The surface that the binder covers is a shallow, mostly hydrophobic patch on an actinomycete acyl carrier protein, a small helical protein of the kind that carries growing acyl chains during biosynthesis. One side of the patch is a helix that begins with serines and continues through valines and an alanine. The other side is a loop containing an acidic residue and a threonine, followed by the start of another helix, where a tryptophan is exposed. The binder is a 77-residue helical minibinder that lays its third and fourth helices across this patch. The structures described here are models, and every statement about binding is a prediction drawn from them, not a measurement.

Target, acyl carrier protein: MGMPVDRRQVEDWLVARIATARGIGPEEVDVDESFIANGLSSVSSVALVGDLAKELGVPLPDTLTWEFPTIAALAAHVAGASTSPHDD

Starting design, binder: AERLRRRHRRYRRLGIPFTFREVQENAEELENDPGATVQDAENAMESYDEALALEPVSEAEAFALFARLARLWRRLA

Backbone model:
């Protein structure tokens, strides 16, 4: 890992994962609804954060969806945190 | 330990949802059970989701149990 994290790319990754998990098209995933409203269980939410951490190569807390409960909020947080040193 | 696991199986068979308190007790038992499995943790998290859907719980208590279950699941998964 080491690539800069783009908020849009994180959103797209999350949308794809949730769409696959729910068996729906990515256009049906609402980035502004809570993960619960998008049909994620507590297990799936914890697993999602772990998979995201692996994809990005950065550690993320297991409970991160609690503080950032929507795709948009989580992506913004992760992108902001990873680009902090060189975000110009 | 056996008493709570037997009760959990019985409630699931009868379709009776666990209360939030009962999910807390289950989590504590699983944390202390060397025989606990990832399936036990997943069942507890399902019961957590069901309990939250049925009764009001303070945000602090809901977060504390969520974090406890997440740690348990990660340890066992």

In the starting model, the binder's helix 3 faces the target's serine-valine helix. Glu42 touches target Val43, Met45 lies against Ser42 and Val43, and Asp49 hydrogen-bonds to Ser42 and to its backbone. Helix 4 covers the rest. Binder Ala62 and Phe63 meet target Trp66, Phe63 also reaches Thr63, and Phe66 sits centrally among Ser42, Val46, Thr63 and Trp66. Further along, Ala70 and Trp73 cover the valines and Ala47, while Arg74 forms a salt bridge with Asp62. This starting design is the first working design.

The first variant carries M45F, on helix 3 of the binder. The methionine rests against target Ser42 and Val43. Computed M45F vs. the starting design: positive for binding. Phe45 keeps both contacts and adds Val46, while binder Tyr48 now touches Ser42 and Glu42 lets go of Val43. The likely reason is that a flat aromatic ring covers more of this hydrophobic surface than methionine does. M45F is carried forward.

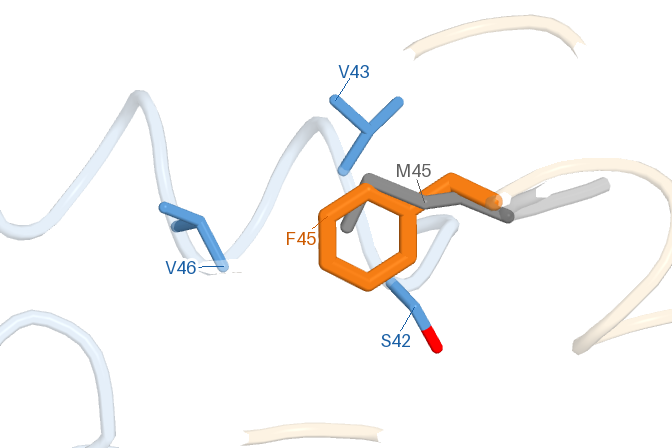
Close-up of M45F, with the old side chain in gray, the new one in orange and target residues Ser42, Val43 and Val46 in blue. In every panel, a dashed line is a polar contact in that particular model; the text follows the consensus of the predictions, so the two can differ.

The next variant is F66M, in the middle of helix 4. Phe66 touches target Ser42, Val46, Thr63 and Trp66, bridging the two sides of the patch. With F66M in place, predicted binding to the target is weaker than for the working design. Met66 keeps only the contact with Trp66. Methionine is hydrophobic too, so the loss probably reflects the missing ring and its broad face, not a change in polarity. Phe66 stays.

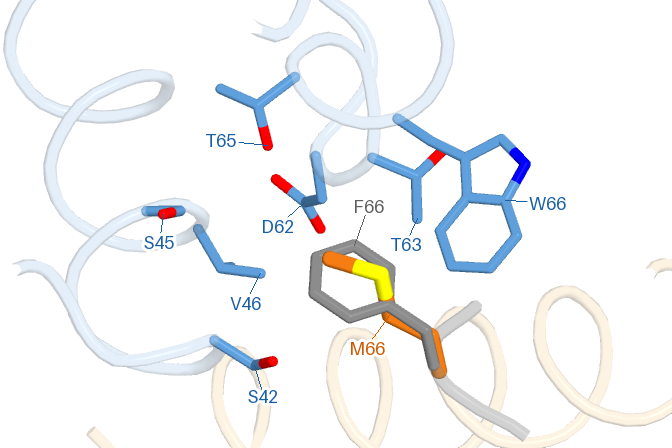
Close-up of F66M, with target residues Ser42, Ser45, Val46, Asp62, Thr63, Thr65 and Trp66 drawn.

H8R changes a residue on helix 1, away from the interface, where His8 has no steady contact with the target. In this model, H8R appears to leave the binder no better or worse at binding the target. Arg8 makes no steady contact either. Elsewhere, binder Asp49 no longer packs against Ser42, though its hydrogen bonds remain. The simplest inference is that position 8 is too remote to matter much. The substitution is not kept.

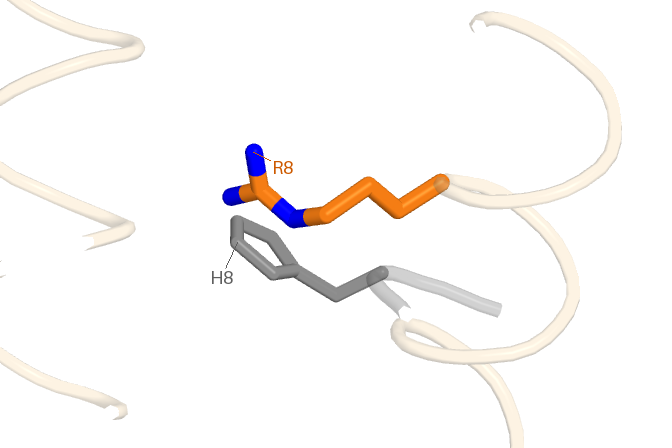
Close-up of H8R, with no target residue near enough to be drawn.

F66H returns to the centre of helix 4, where Phe66 still spans Ser42, Val46, Thr63 and Trp66 on the target. The computed ranking flags F66H as probably looser than the working design. His66 touches only Trp66, the same remnant that methionine keeps. Histidine has a ring, but it is smaller and more polar than phenylalanine's, which probably suits this largely hydrophobic spot less well. Phe66 stays again.

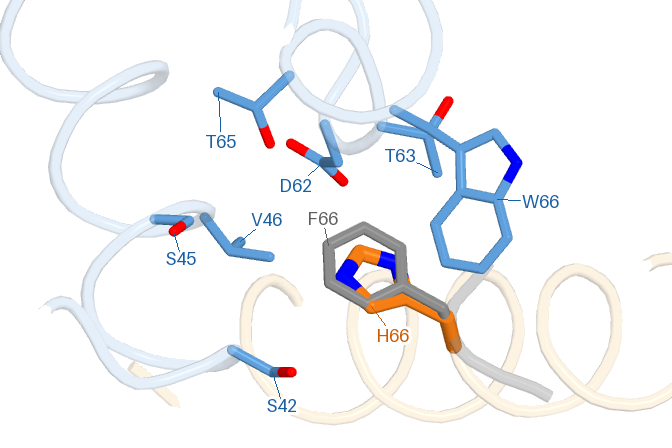
Close-up of F66H, with target residues Ser42, Ser45, Val46, Asp62, Thr63, Thr65 and Trp66 drawn.

D49H alters the main polar anchor of helix 3. Asp49 hydrogen-bonds to target Ser42 and to that residue's backbone, and also packs against it. Computed D49H vs. the working design: strongly negative for binding. The model no longer places the binder on the target with confidence, so there are no new contacts to interpret. A likely reason is that histidine lacks the negatively charged carboxylate that makes the bonds to Ser42. Asp49 is retained.

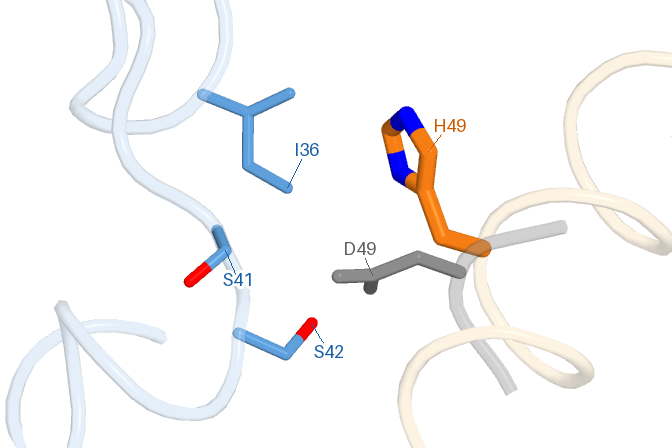
Close-up of D49H, with target residues Ile36, Ser41 and Ser42 drawn.

D49Q + F63T changes both helices at once. Asp49 holds Ser42 as before, and Phe63, near the start of helix 4, lies against target Thr63 and Trp66. With D49Q + F63T in place, predicted binding to the target is much weaker than for the working design. Once more the model offers no reliable placement, so neither new side chain can be assigned a contact. The pair removes a charge and an aromatic ring together, and this variant cannot say how much each contributes. Neither substitution is kept.

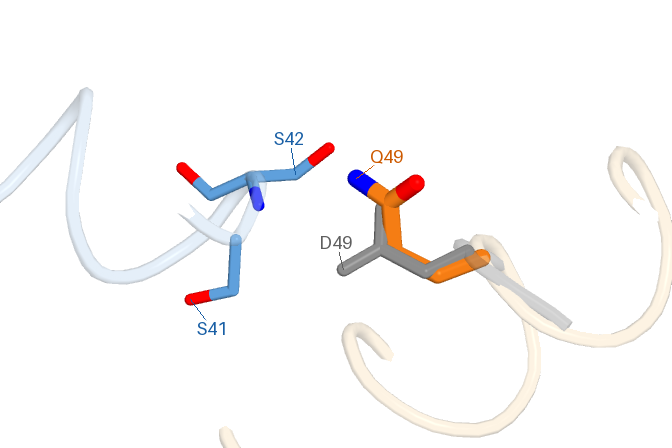
Close-up of D49Q, with the variant laid onto the earlier design's pose and target residues Ser41 and Ser42 drawn.

Y11R + F66Y pairs a remote position with a central one. Tyr11, on helix 1, has no steady contact with the target, whereas Phe66 touches Ser42, Val46, Thr63 and Trp66. In this model, Y11R + F66Y appears to leave the binder better at binding the target. Arg11 still makes no steady contact. Tyr66 keeps all four of phenylalanine's contacts and adds a hydrogen bond to target Thr65. That bond is a plausible source of the gain, since tyrosine keeps the ring and brings a hydroxyl, but the two substitutions are not tested apart. Both are carried forward.

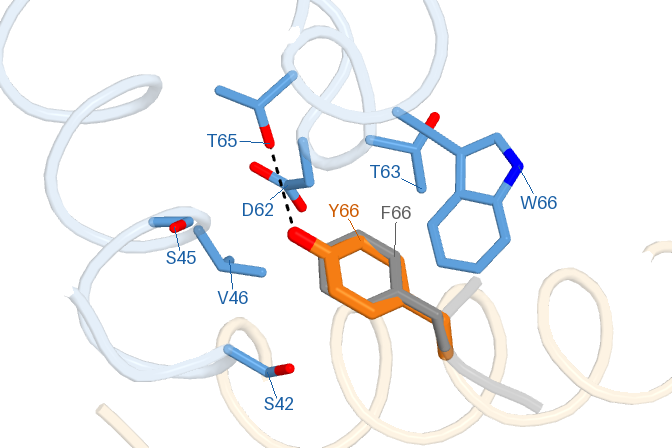
Close-up of F66Y, with target residues Ser42, Ser45, Val46, Asp62, Thr63, Thr65 and Trp66 drawn.

R71K is a conservative substitution on helix 4. Arg71 shares a helix with the main contact residues but has no steady contact with the target itself. The computed ranking flags R71K as probably indistinguishable from the working design. Lys71 likewise makes no steady contact, and the positive charge is preserved, so little changes that the target could sense. Arg71 stays.

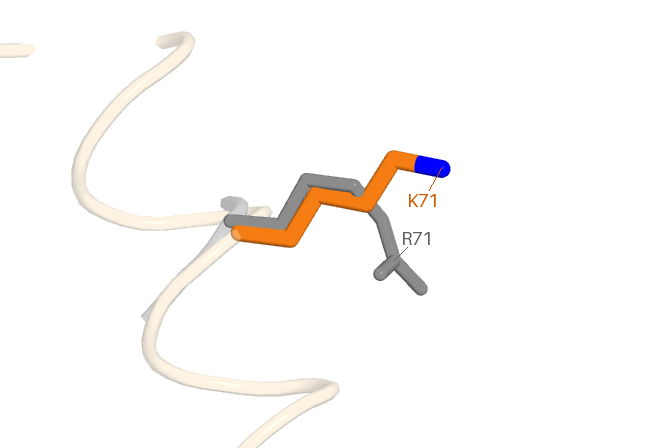
Close-up of R71K, with no target residue near enough to be drawn.

F63Q tests a polar side chain on helix 4, at a position where Phe63 touches target Thr63 and Trp66. Computed F63Q vs. the working design: negative for binding. Gln63 still reaches Trp66 but loses Thr63. Glutamine is polar and has no ring, so it probably makes a poorer partner for the exposed tryptophan. Phe63 is retained.

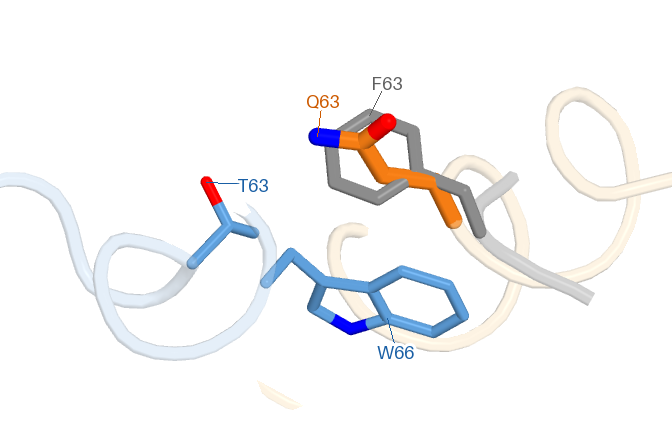
Close-up of F63Q, with target residues Thr63 and Trp66 drawn.

Y66H places histidine at position 66 again, this time replacing tyrosine. Tyr66 contacts target Ser42, Val46, Thr63 and Trp66 and hydrogen-bonds to Thr65. With Y66H in place, predicted binding to the target is far weaker than for the working design. His66 is left with Trp66 alone, as in the earlier histidine variant. The smaller, more polar ring probably cannot replace either the broad coverage or the bond to Thr65. Tyr66 stays.

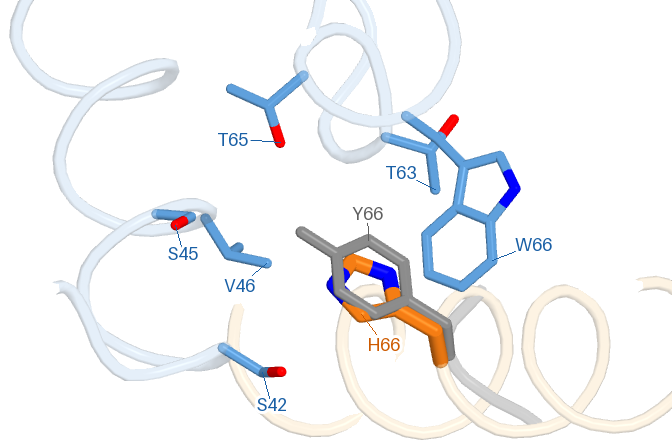
Close-up of Y66H, with target residues Ser42, Ser45, Val46, Thr63, Thr65 and Trp66 drawn.

R74A trims a charged side chain near the end of helix 4. Arg74 packs against target Asp62 and forms a salt bridge with it. In this model, R74A appears to leave the binder worse at binding the target. Ala74 has only marginal contact with Asp62, and binder Asp49 stops packing against Ser42. The same change at Asp49 accompanies the neutral H8R, so the lost salt bridge is the likelier cause. Arg74 is retained.

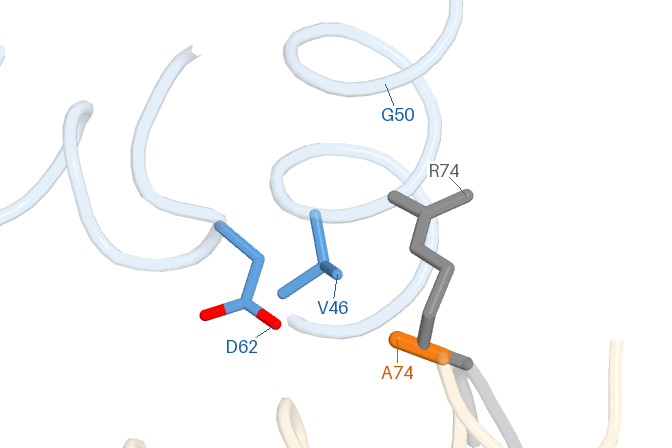
Close-up of R74A, with target residues Val46, Gly50 and Asp62 drawn.

A77Q changes the last residue of the chain, in a loop after helix 4. Ala77 has no steady contact with the target. The computed ranking flags A77Q as probably tighter than the working design. Yet Gln77 makes no steady contact either, and no other contact is seen to change. The contacts therefore leave the gain unexplained. A77Q is carried forward.

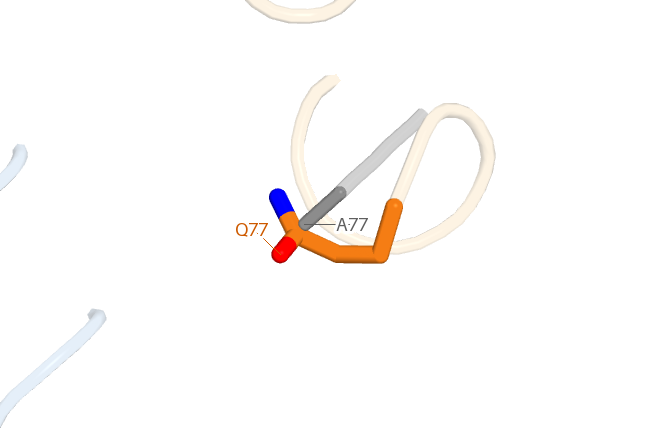
Close-up of A77Q, with no target residue near enough to be drawn.

D49E + R74K keeps the charge at both ends of the interface while changing the side chains that carry it. Asp49 hydrogen-bonds to Ser42 and its backbone, and Arg74 holds Asp62 through a salt bridge. Computed D49E + R74K vs. the working design: negative for binding. Glu49 retains its hydrogen bonds and packing, and Lys74 retains the salt bridge while also packing against Asp62. Binder Glu42 regains Val43, but Tyr48 loses Ser42. Preserving these polar contacts is evidently not enough in the prediction, and the pair does not show which substitution costs more. Neither is kept.

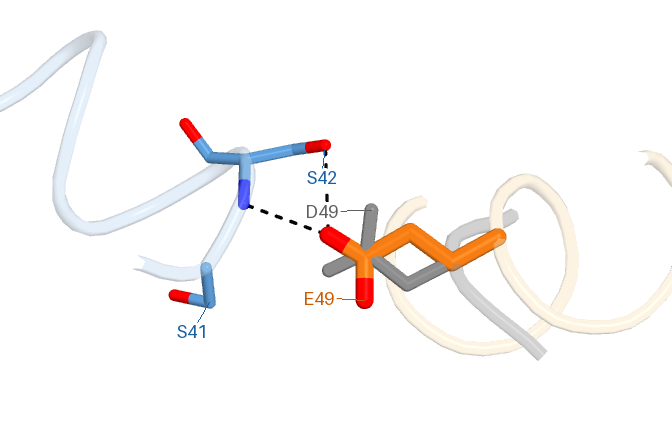
Close-up of D49E, with target residues Ser41 and Ser42 drawn.

F45L revisits helix 3, where Phe45 touches target Ser42, Val43 and Val46. With F45L in place, predicted binding to the target is much weaker than for the working design. Leu45 loses Val46. Around it, Tyr48 lets go of Ser42, Tyr66 loses its hydrogen bond to Thr65, and Trp73 no longer touches Val43, while Glu42 gains Val43. Leucine is hydrophobic but smaller and without a ring, so it probably fills this spot too poorly to support its neighbours' contacts. Phe45 stays.

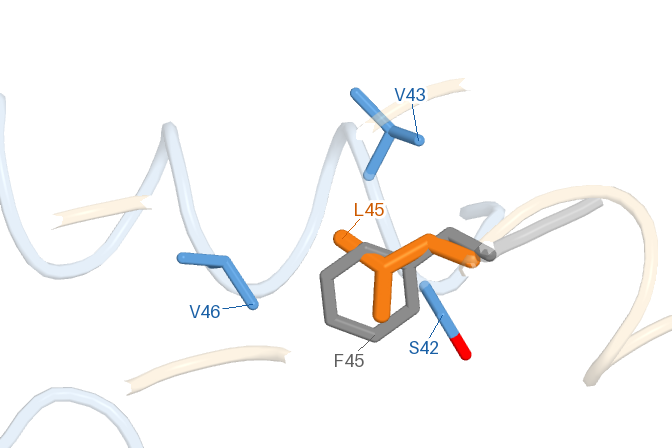
Close-up of F45L, with target residues Ser42, Val43 and Val46 drawn.

Y66E puts a negative charge at the centre of helix 4, where Tyr66 covers Ser42, Val46, Thr63 and Trp66 and hydrogen-bonds to Thr65. In this model, Y66E appears to leave the binder much worse at binding the target. Glu66 packs against Trp66 and hydrogen-bonds to it, but the other contacts go. Binder Ala70 gains a contact with Asp62. A charged side chain without a ring is probably a poor cover for this hydrophobic area, and one new hydrogen bond does not make up for it. Tyr66 is retained.

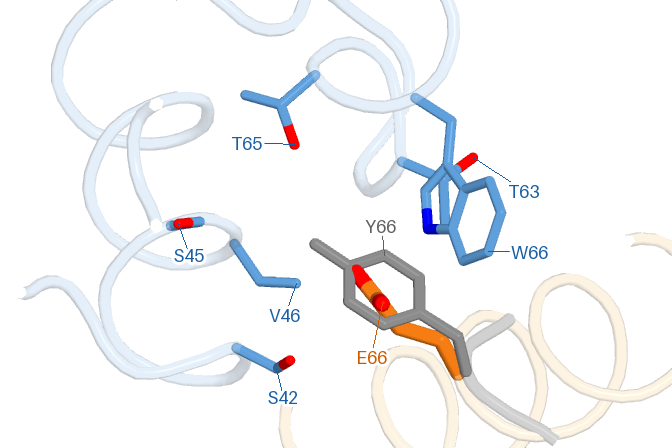
Close-up of Y66E, with target residues Ser42, Ser45, Val46, Thr63, Thr65 and Trp66 drawn.

E59L replaces a charged residue with a hydrophobic one near the start of helix 4, where Glu59 only grazes target Trp66. The computed ranking flags E59L as probably indistinguishable from the working design. Leu59 makes the same marginal contact. Added hydrophobic character probably matters little where the side chain hardly meets the target. Glu59 stays.

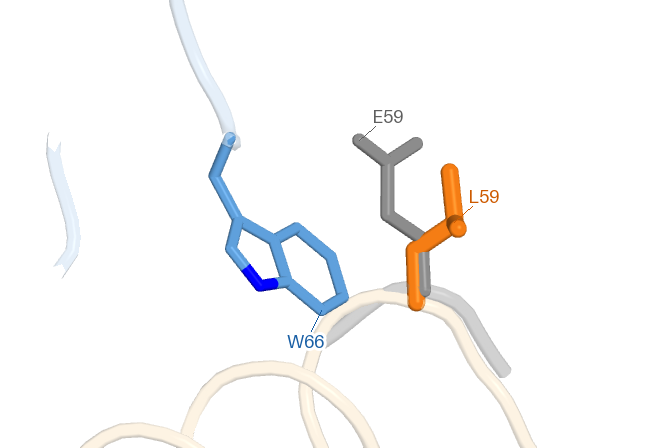
Close-up of E59L, with target residue Trp66 drawn.

F45W enlarges the aromatic side chain on helix 3, where Phe45 lies against Ser42, Val43 and Val46. Computed F45W vs. the working design: negative for binding. Trp45 keeps all three contacts, while Asp49 loses its packing against Ser42, a change that H8R tolerates. The contacts explain little here, although tryptophan's greater bulk may fit less comfortably. Phe45 stays.

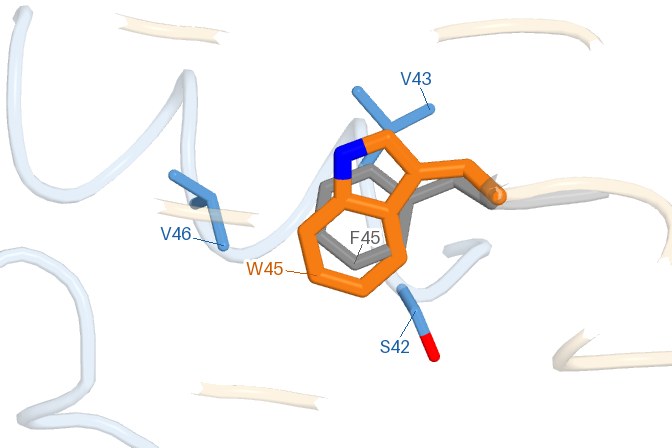
Close-up of F45W, with target residues Ser42, Val43 and Val46 drawn.

The best design overall is therefore the one that combines M45F, Y11R, F66Y and A77Q, and it is predicted to bind far better than the starting design.

Final design, binder: AERLRRRHRRRRRLGIPFTFREVQENAEELENDPGATVQDAENAFESYDEALALEPVSEAEAFALYARLARLWRRLQ

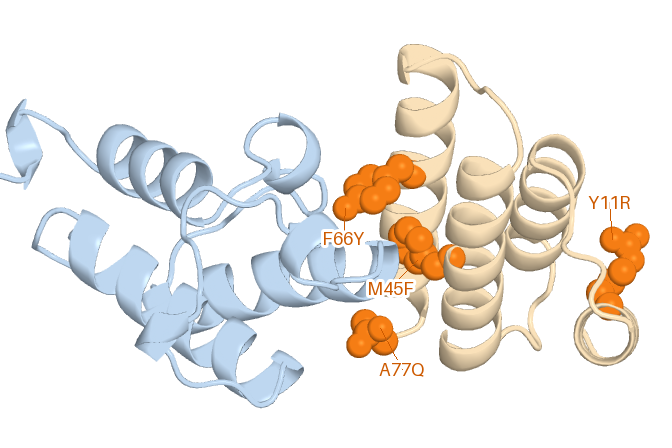
The whole final complex, with the target in pale blue, the binder in pale orange and the side chains that differ from the start as orange spheres.

Taken together, the predictions favor a binder that presents aromatic side chains to the hydrophobic patch and places a few charges at its edges. Position 45 favors phenylalanine against target Ser42, Val43 and Val46: methionine and leucine rank lower, and so does the larger tryptophan. Position 66 carries the centre of the interface and needs a broad aromatic ring. Tyrosine looks best there, probably because it adds a hydrogen bond to Thr65, although it arrives together with Y11R. Methionine, histidine and glutamate all shrink the contact and are best avoided. Position 63 favors phenylalanine against Thr63 and Trp66, with glutamine predicted to be weaker; threonine is tried only alongside D49Q, so its own effect remains open.

Among the polar positions, 49 favors aspartate, which bonds to Ser42. Histidine is predicted to be very costly there, while glutamine and glutamate appear only in losing pairs. Position 74 favors arginine facing Asp62. Removing its charge is predicted to weaken binding, and lysine, tried only with D49E, is unresolved. Trp73, Ala70 and Ala62 also line the modelled interface but are never varied, so their importance is inferred from contacts alone.

Away from the interface, substitutions at 8, 59 and 71 make little predicted difference. The gain from A77Q is a reminder that contacts do not account for everything the predictions reward.